Scientist: The target is a fibronectin type-III domain-containing protein from candidate division WOR_3 bacterium SM23_60.

Target sequence: MTKTRFLLGFLFVLTVLMACKDPEEFEPDDPYDEEAPAPPVIIRPLPGAVFACGNSKTVFFDWTAVQGGQQYEIQIDTSANFSTDSVYSADNPPTMINLIRYGARTTYYCRIRAGSVYWRTLYTDWSDVRIFYLVREI

Starting nanobody, numbered sequentially: QVQLQESGGGLVQAGGSLRLSCAASGNTSSILAMGWYRQAPGKEREFVAAIKRNGRTNYADSVKGRFTISRDNAKNTVYLQMNSLKPEDTAVYYCASFPAKYWGQGTQVTVSS

The predicted pose of the binder on its target:
């Protein structure tokens, strides 16, 4: 029932509560129980970026900052299902990570999430997956 | 910097209980929260429970009322008491710290029907 929400102008109980909102729906702000916001969005590497390199490449990673985020996790894997436990941390965008090239062409998958002690789940969901490549230079 | 060691997993009948432990060592003074996550075969790792430095606890909806997270600060150890276990709780359970996320090796929990 959207009842009373406008019933009226007041309230109740009133004498103690000055809020304009329905008290039954109001929940006190708990700084350690906030719902995590949307995940960051990867800016770099660009979708499908190709990096020619020798045995390794230091790759520049950049992403949208998440309000309230205290740190970020960057997961990078040669497997699309992220089956390894290779996670990197950064306090803020951007960062640089040295990656190994395997054979003539290595496909990398990456995703990023933000973390905060104030969020119920500690972390946002993961970003969309970004794909990029390291290729042997000629 | 921080090492996490999980223990307490095993095989249990549906309706049973297990208690997982996660011991933290190294530079633990910077840890603001510790949590449990789980990963079933073919699924993404999912949040289970967290305990924050101020004692606040949070739970995934699927485990509320059945699981309890607690902490022994003297031992730098976090516990997950798992009661009324169901086959869908079968997973590898991972302990993690926040910030500067560190993960343990995981402990297998298998709930048979």
């Amino acid at each position: 029932m959207t009842k009373t929400r406008f019933l009226l102008g007041f309230l109740f109980v009133l004498t103690v509560l000055m809020a304009c909102k329905d008290p039954e729906e109001f929940e006190p702000d708990d700084p350690y129980d906030e719902e995590a916001p949307a995940p960051p969005v990867i800016i770099r590497p660009l979708p499908g970026a190709v990096f020619a390199c020798g045995n390794s490449k230091t790759v520049f990673f950049d992403w949208t900052a998440v309000q309230g985020g205290q740190q970020y996790e960057i997961q990078i894997d040669t497997s699309a299902n992220f089956s390894t436990d290779s996670v990197y941390s950064a306090d803020n965008p951007p960062t640089m990570i040295n990656l190994i090239r395997y054979g003539a062409r290595t496909t990398y998958y990456c995703r990023i999430r933000a973390g905060s002690v104030y969020w119920r789940t500690l972390y946002t969901d993961w970003s969309d997956v970004r794909i990029f490549y390291l290729v042997r230079e000629i | 910097q921080v090492q996490l060691q999980e223990s307490g997993g095993g095989l249990v009948q549906a309706g049973g209980s297990l208690r997982l432990s996660c011991a933290a060592s190294g530079n633990t003074s910077s840890i603001l929260a510790m949590g449990w996550y789980r990963q079933a075969p073919g699924k993404e790792r999912e949040f289970v429970a967290a305990i924050k430095r101020n004692g606040r606890t949070n739970y995934a909806d699927s485990v509320k009322g059945r699981f309890t997270i607690s902490r022994d600060n003297a031992k730098n150890t976090v516990y997950l008491q798992m009661n009324s276990l169901k086959p869908e709780d079968t997973a590898v359970y991972y302990c993690a710290s926040f910030p500067a996320k560190y993960w343990g090796q995981g402990t297998q929990v298998t709930v048979s029907s």

Colleague: All structures and binding outcomes here are computed rather than measured.

Scientist: Is the binder's L32V variant predicted to be better, worse or tied?

Colleague: Much worse. L32, in CDR1, rests against the target's V117, and with valine no reliable pose emerges. The shorter side chain may not reach that hydrophobic partner. The starting design remains our template.

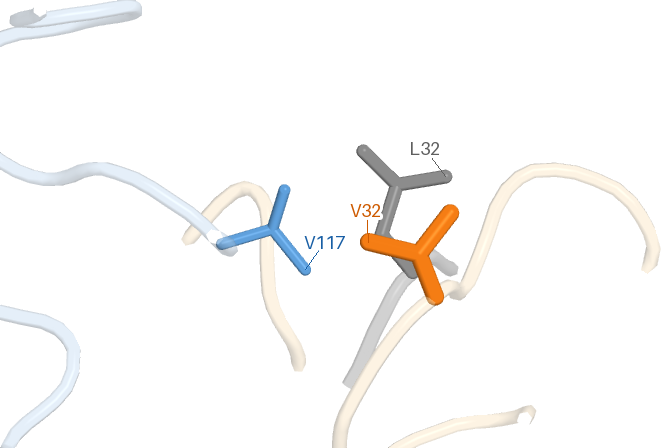
L32V near the target's V117, with the old side chain gray, the new one orange and target residues blue. Only one of the repeated predictions is pictured each time, with dashes for its possible hydrogen bonds; some don't hold up in repeat predictions, and the text doesn't count them.

Scientist: Does P99Y gain or lose predicted affinity?

Colleague: It loses affinity. The CDR3 proline sits against the target's Q71, while the tyrosine variant has no dependable placement. Proline's rigidity may help shape the loop. The template stays.

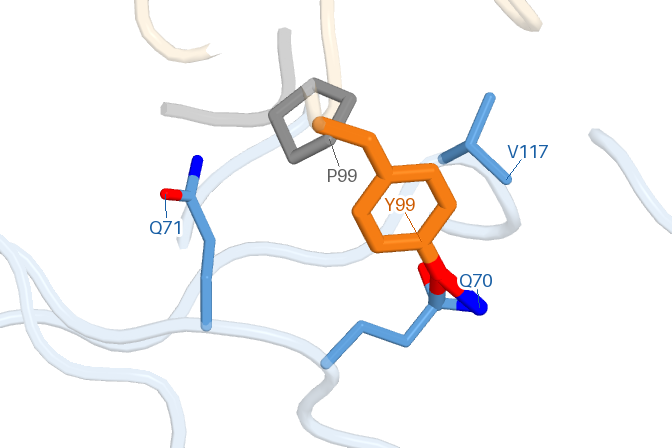
P99Y beside the target's Q70, Q71 and V117.

Scientist: Does K52P/F98Y/K101R improve modelled binding?

Colleague: No, it makes it far worse, leaving the pose uncertain. K52, in CDR2, hydrogen-bonds to the target's backbone at Y32, V117 and W119, which proline cannot do. In CDR3, F98 nestles among the target's Q70, Q71, G115, S116, V117, L122 and Y123, and K101 lies against E73 and Y123. Any of the changes could be responsible, and none is kept.

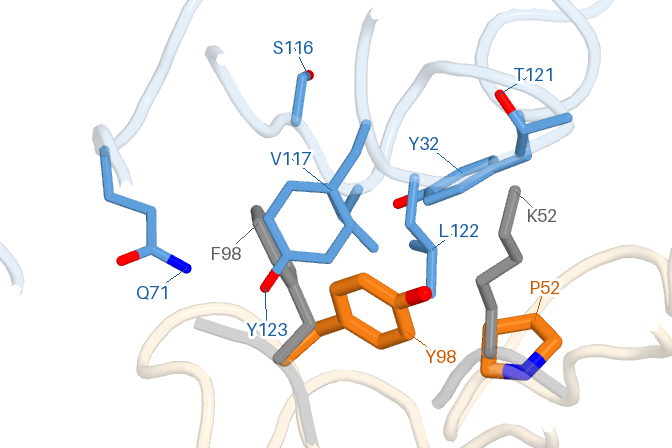
F98Y and K52P laid onto the template's pose, near the target's Y32, Q71, V117, L122 and Y123.

Scientist: Does K52D/N58F/S97V represent a predicted improvement?

Colleague: No, a regression, with no settled pose. Aspartate cannot donate K52's hydrogen bonds, and phenylalanine cannot reproduce the bond from N58, in CDR2, to the target's D33. S97, in CDR3, only grazes the target's Y123. The lost polar contacts are plausible causes, and we keep the template.

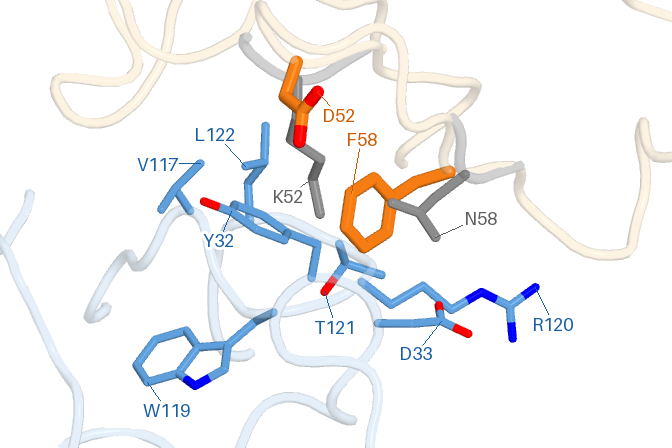
N58F and K52D laid onto the template's pose, near the target's Y32, D33, V117, W119 and R120.

Scientist: Is L32W/N58S/A100R expected to engage the target more strongly?

Colleague: Yes, more strongly. The larger W32 keeps the contact with the target's V117 and also reaches Q70. S58 trades the bond to the target's D33 for one to R120's backbone. In CDR3, R100 touches the target's S89, whereas alanine's backbone bonded to Q71.

Elsewhere, the binder's F47 gains contact with R120, while its K52 loses the W119 bond and its R56 leaves D33. Broader packing may outweigh those losses, though no single change can be credited. This becomes the template.

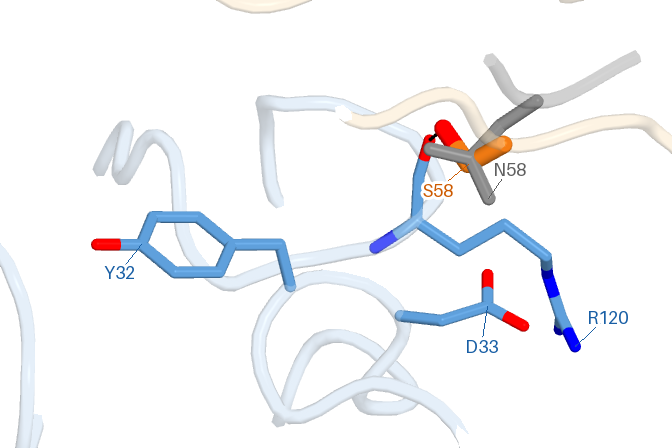
N58S beside the target's Y32, D33 and R120.

Scientist: How does the prediction rate Y59V/R100Q: better, worse or tied?

Colleague: Much worse, and the placement becomes unreliable. Y59, in CDR2, only brushes the target's R120, and R100 rests on S89. Those modest contacts don't explain so large a drop. Both changes are discarded.

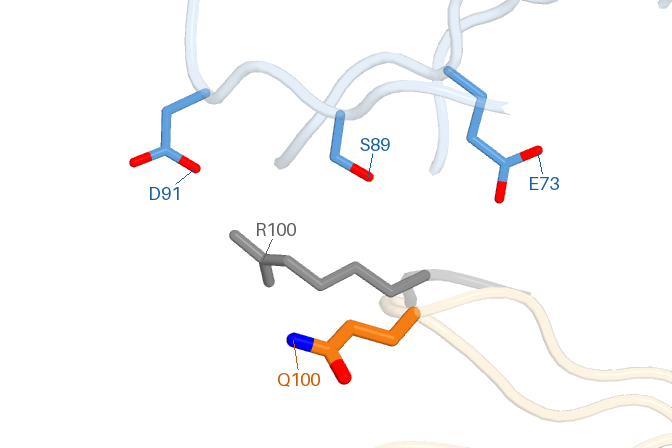
R100Q laid onto the template's pose, near the target's E73, S89 and D91.

Scientist: Does modelled affinity rise or fall with R56S/S58P/F98L?

Colleague: It falls sharply, with no clear pose. Serine cannot form the salt bridge from R56, in CDR2, to the target's D30. Proline removes S58's hydrogen-bonding ability, and leucine may underfill the space F98 occupies around the target's V117, L122 and Y123. Their effects can't be separated, and the template stands.

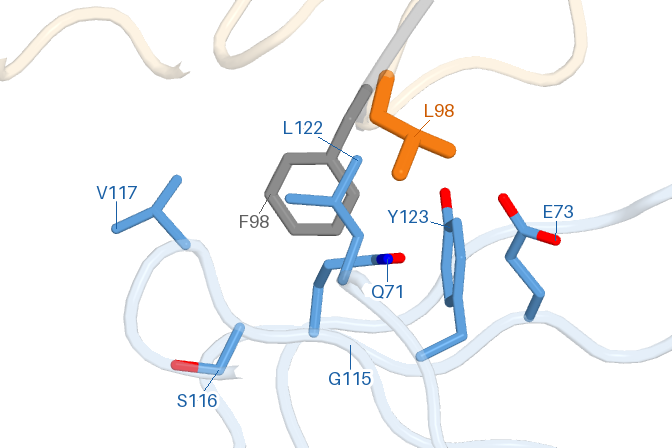
F98L laid onto the template's pose, near the target's Q71, V117, L122 and Y123.

Scientist: Does S30I/W32K/S58N improve predicted binding?

Colleague: No, it makes it worse. Binder position 30, in CDR1, has no stable contact either way. K32 still touches the target's V117 but misses Q70. N58 bonds to the target's D33 again instead of R120's backbone, the binder's K52 regains W119 and its R56 regains D33, while F47 loses R120. Recovering those polar contacts apparently isn't enough, so the template stays.

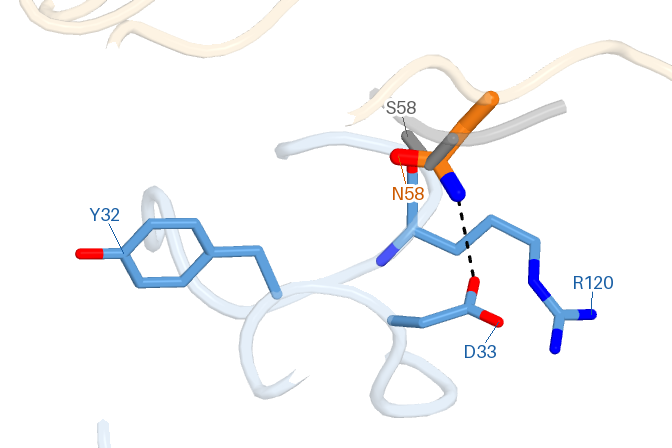
S58N beside the target's Y32, D33 and R120.

Scientist: Is R56K/S97Q an improvement in computed binding?

Colleague: Yes, an improvement. K56 stays against the target's Y32 but gives up the D30 salt bridge, and Q97 makes no lasting contact. However, the binder's R100 now forms a salt bridge with the target's E73 and a backbone hydrogen bond to Y123. It also comes near the target's positive R113, while the binder's K101 leaves R113 and Y123. The gain may come indirectly from this CDR3 rearrangement. Both changes enter the template.

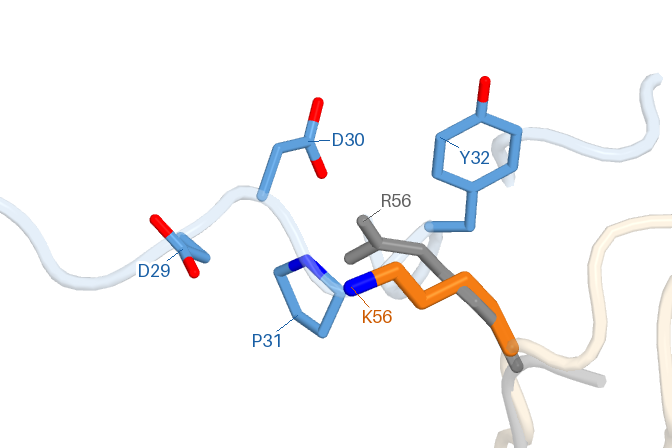
R56K near the target's D29, D30, P31 and Y32.

Scientist: Will K52R let the binder engage more strongly in the model?

Colleague: Yes, far more strongly. The template's lysine bonds to the target's backbone at Y32 and V117. Arginine keeps both bonds, adds one to W119, and lies against Y32 as well as V117. Its broad guanidinium group offers several donors, which probably suits these clustered backbone carbonyls. The binder's framework K64 also gains a salt bridge with the target's D33. This is the new template.

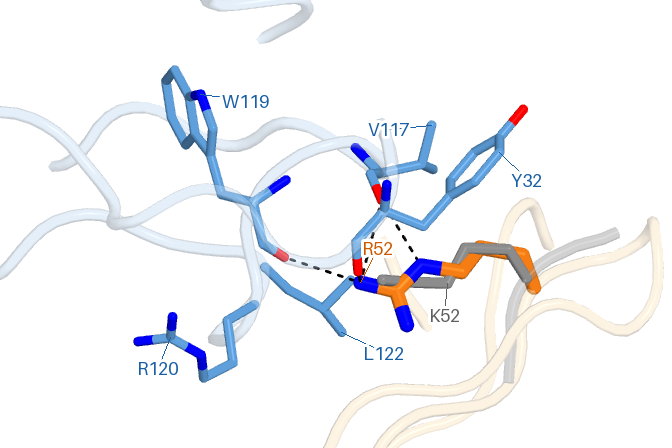
K52R among the target's Y32, V117, W119, R120 and L122.

Scientist: Would you tag R52I/P99L as better, worse or tied in the predictions?

Colleague: Much worse, with no trustworthy pose. Isoleucine's side chain cannot make R52's hydrogen bonds, and leucine replaces the rigid proline beside the target's Q71. Either could matter, and neither is kept.

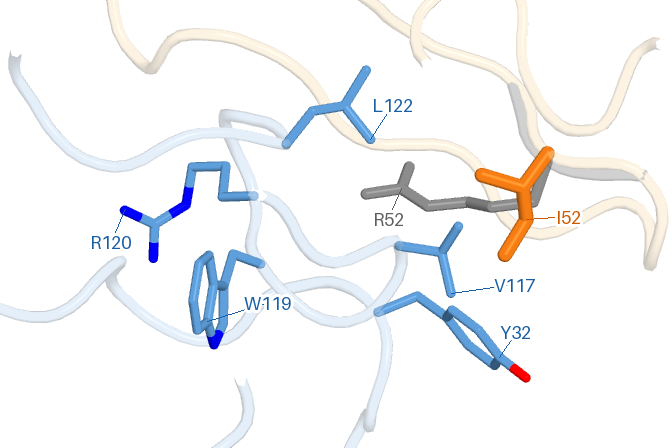
R52I laid onto the template's pose, near the target's Y32, V117 and W119.

Scientist: Does R52W/S58G/R100P gain or lose computed affinity?

Colleague: It loses a great deal, and no convincing complex forms. Tryptophan lacks arginine's array of donors, and glycine removes the hydroxyl beside the target's R120. Proline cannot maintain R100's salt bridges, which now reach the target's E73 and D85. Too many polar anchors probably go at once. We keep the template.

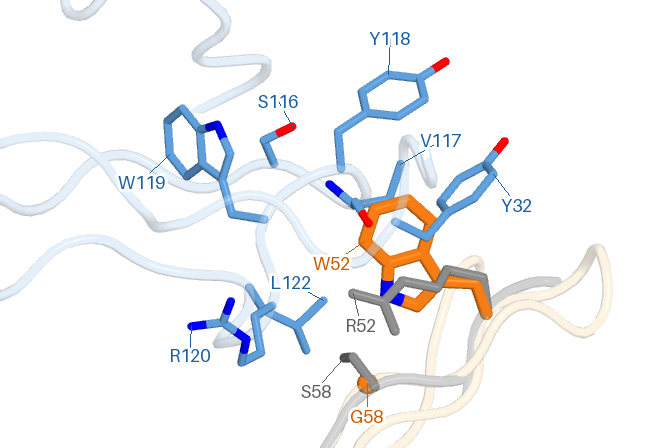
R52W and S58G laid onto the template's pose, near the target's Y32, V117, W119 and R120.

Scientist: Does R52Y/K56V/P99Y improve the binding prediction?

Colleague: No, it is far worse, and the pose is unresolved. Tyrosine's single hydroxyl is unlikely to replace R52's bonding network, valine may fall short of K56's contact with the target's Y32, and P99Y was already unfavorable alone. The template is unchanged.

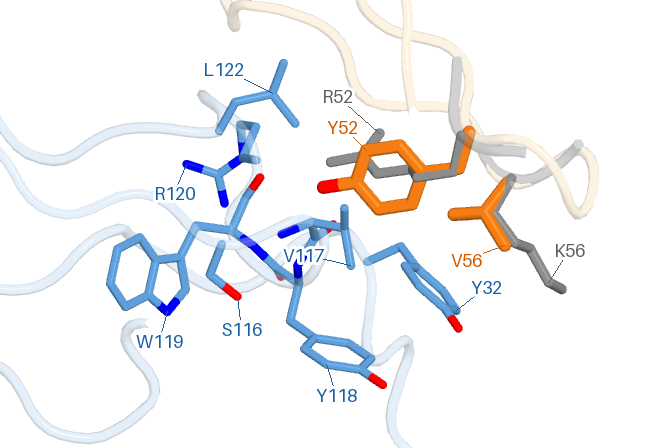
R52Y and K56V laid onto the template's pose, near the target's Y32, V117 and W119.

Scientist: Does A50M represent an improvement in modelled binding?

Colleague: No, a large regression. A50, in CDR2, sits against the target's L122, and with methionine the binder finds no reliable position. There seems to be little room for a longer side chain, so alanine stays.

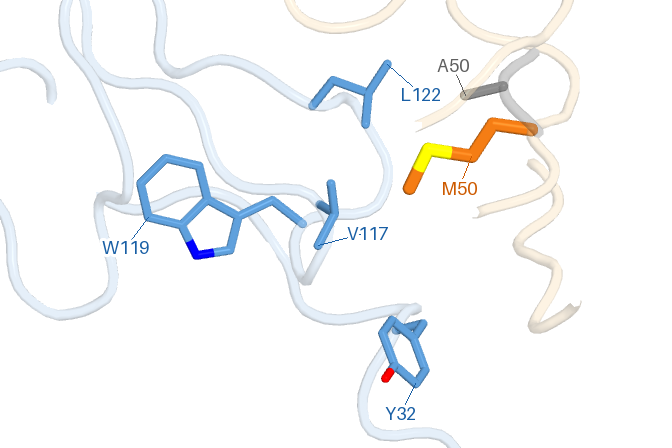
A50M near the target's Y32, V117, W119 and L122.

Scientist: Is A33V predicted to make the binder engage more strongly?

Colleague: No, far less strongly. A33, in CDR1, also touches the target's L122. Valine contacts both L122 and V117, but the pose shifts: the binder's R52 stops resting against V117, and its W103 bonds to the target's D85. The extra bulk probably displaces a close fit despite adding contacts. Alanine is retained.

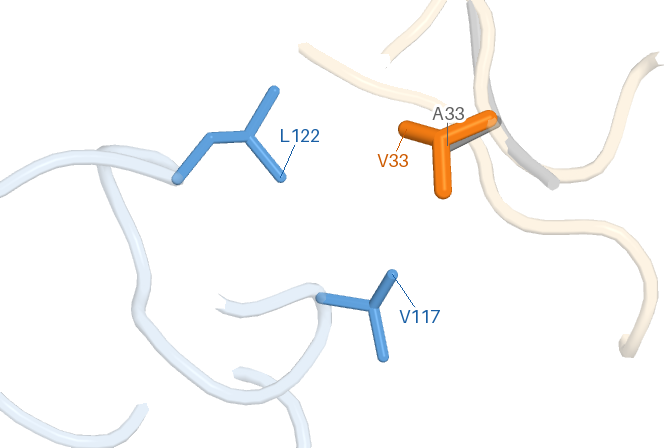
A33V near the target's V117 and L122, with the old binder laid onto the new pose.

Scientist: Does Y102D come out better, worse or tied in the model?

Colleague: Worse. Y102, in CDR3, skims the target's D85, and aspartate has no persistent contact. Repulsion between the two acids is possible, but the contacts don't establish a cause. Tyrosine stays.

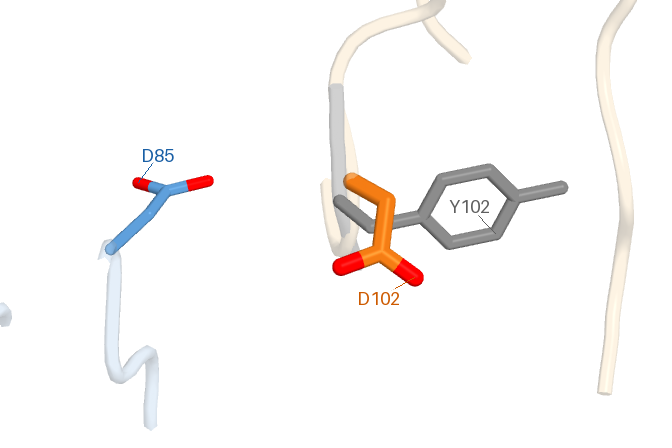
Y102D near the target's D85.

Scientist: Which design is best overall?

Colleague: The template carrying L32W/K52R/R56K/N58S/S97Q/A100R. It is predicted to bind far better than the starting design, with a confidently modelled interface.

Its sequence is: QVQLQESGGGLVQAGGSLRLSCAASGNTSSIWAMGWYRQAPGKEREFVAAIRRNGKTSYADSVKGRFTISRDNAKNTVYLQMNSLKPEDTAVYYCAQFPRKYWGQGTQVTVSS

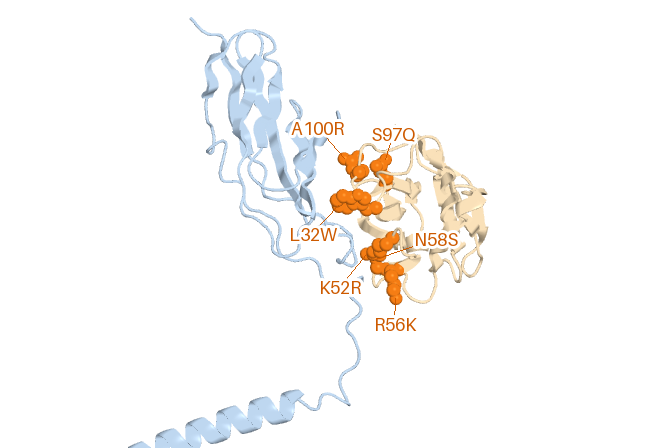
The final complex, with the target pale blue, the binder pale orange and side chains that differ from the start as orange spheres.

Scientist: What does this target want from a binder?

Colleague: The predictions favor a close fit around the target's loop residues S116 to Y123. The clearest gain comes from arginine at binder position 52, donating hydrogen bonds to the target's backbone at Y32, V117 and W119. They also favor small alanines at binder positions 33 and 50 against the target's L122, and proline at 99 against Q71.

Other preferences rest on combined changes and are less certain: the binder's large W32 over the target's Q70 and V117, its aromatic F98 among V117, L122 and Y123, its small polar S58 at R120's backbone, its K56 against Y32, and its positive R100 toward E73 and D85.

The predictions argue against enlarging binder positions 33 or 50, shortening 32 to valine, removing the positive donor at 52, replacing P99, or putting aspartate at 102.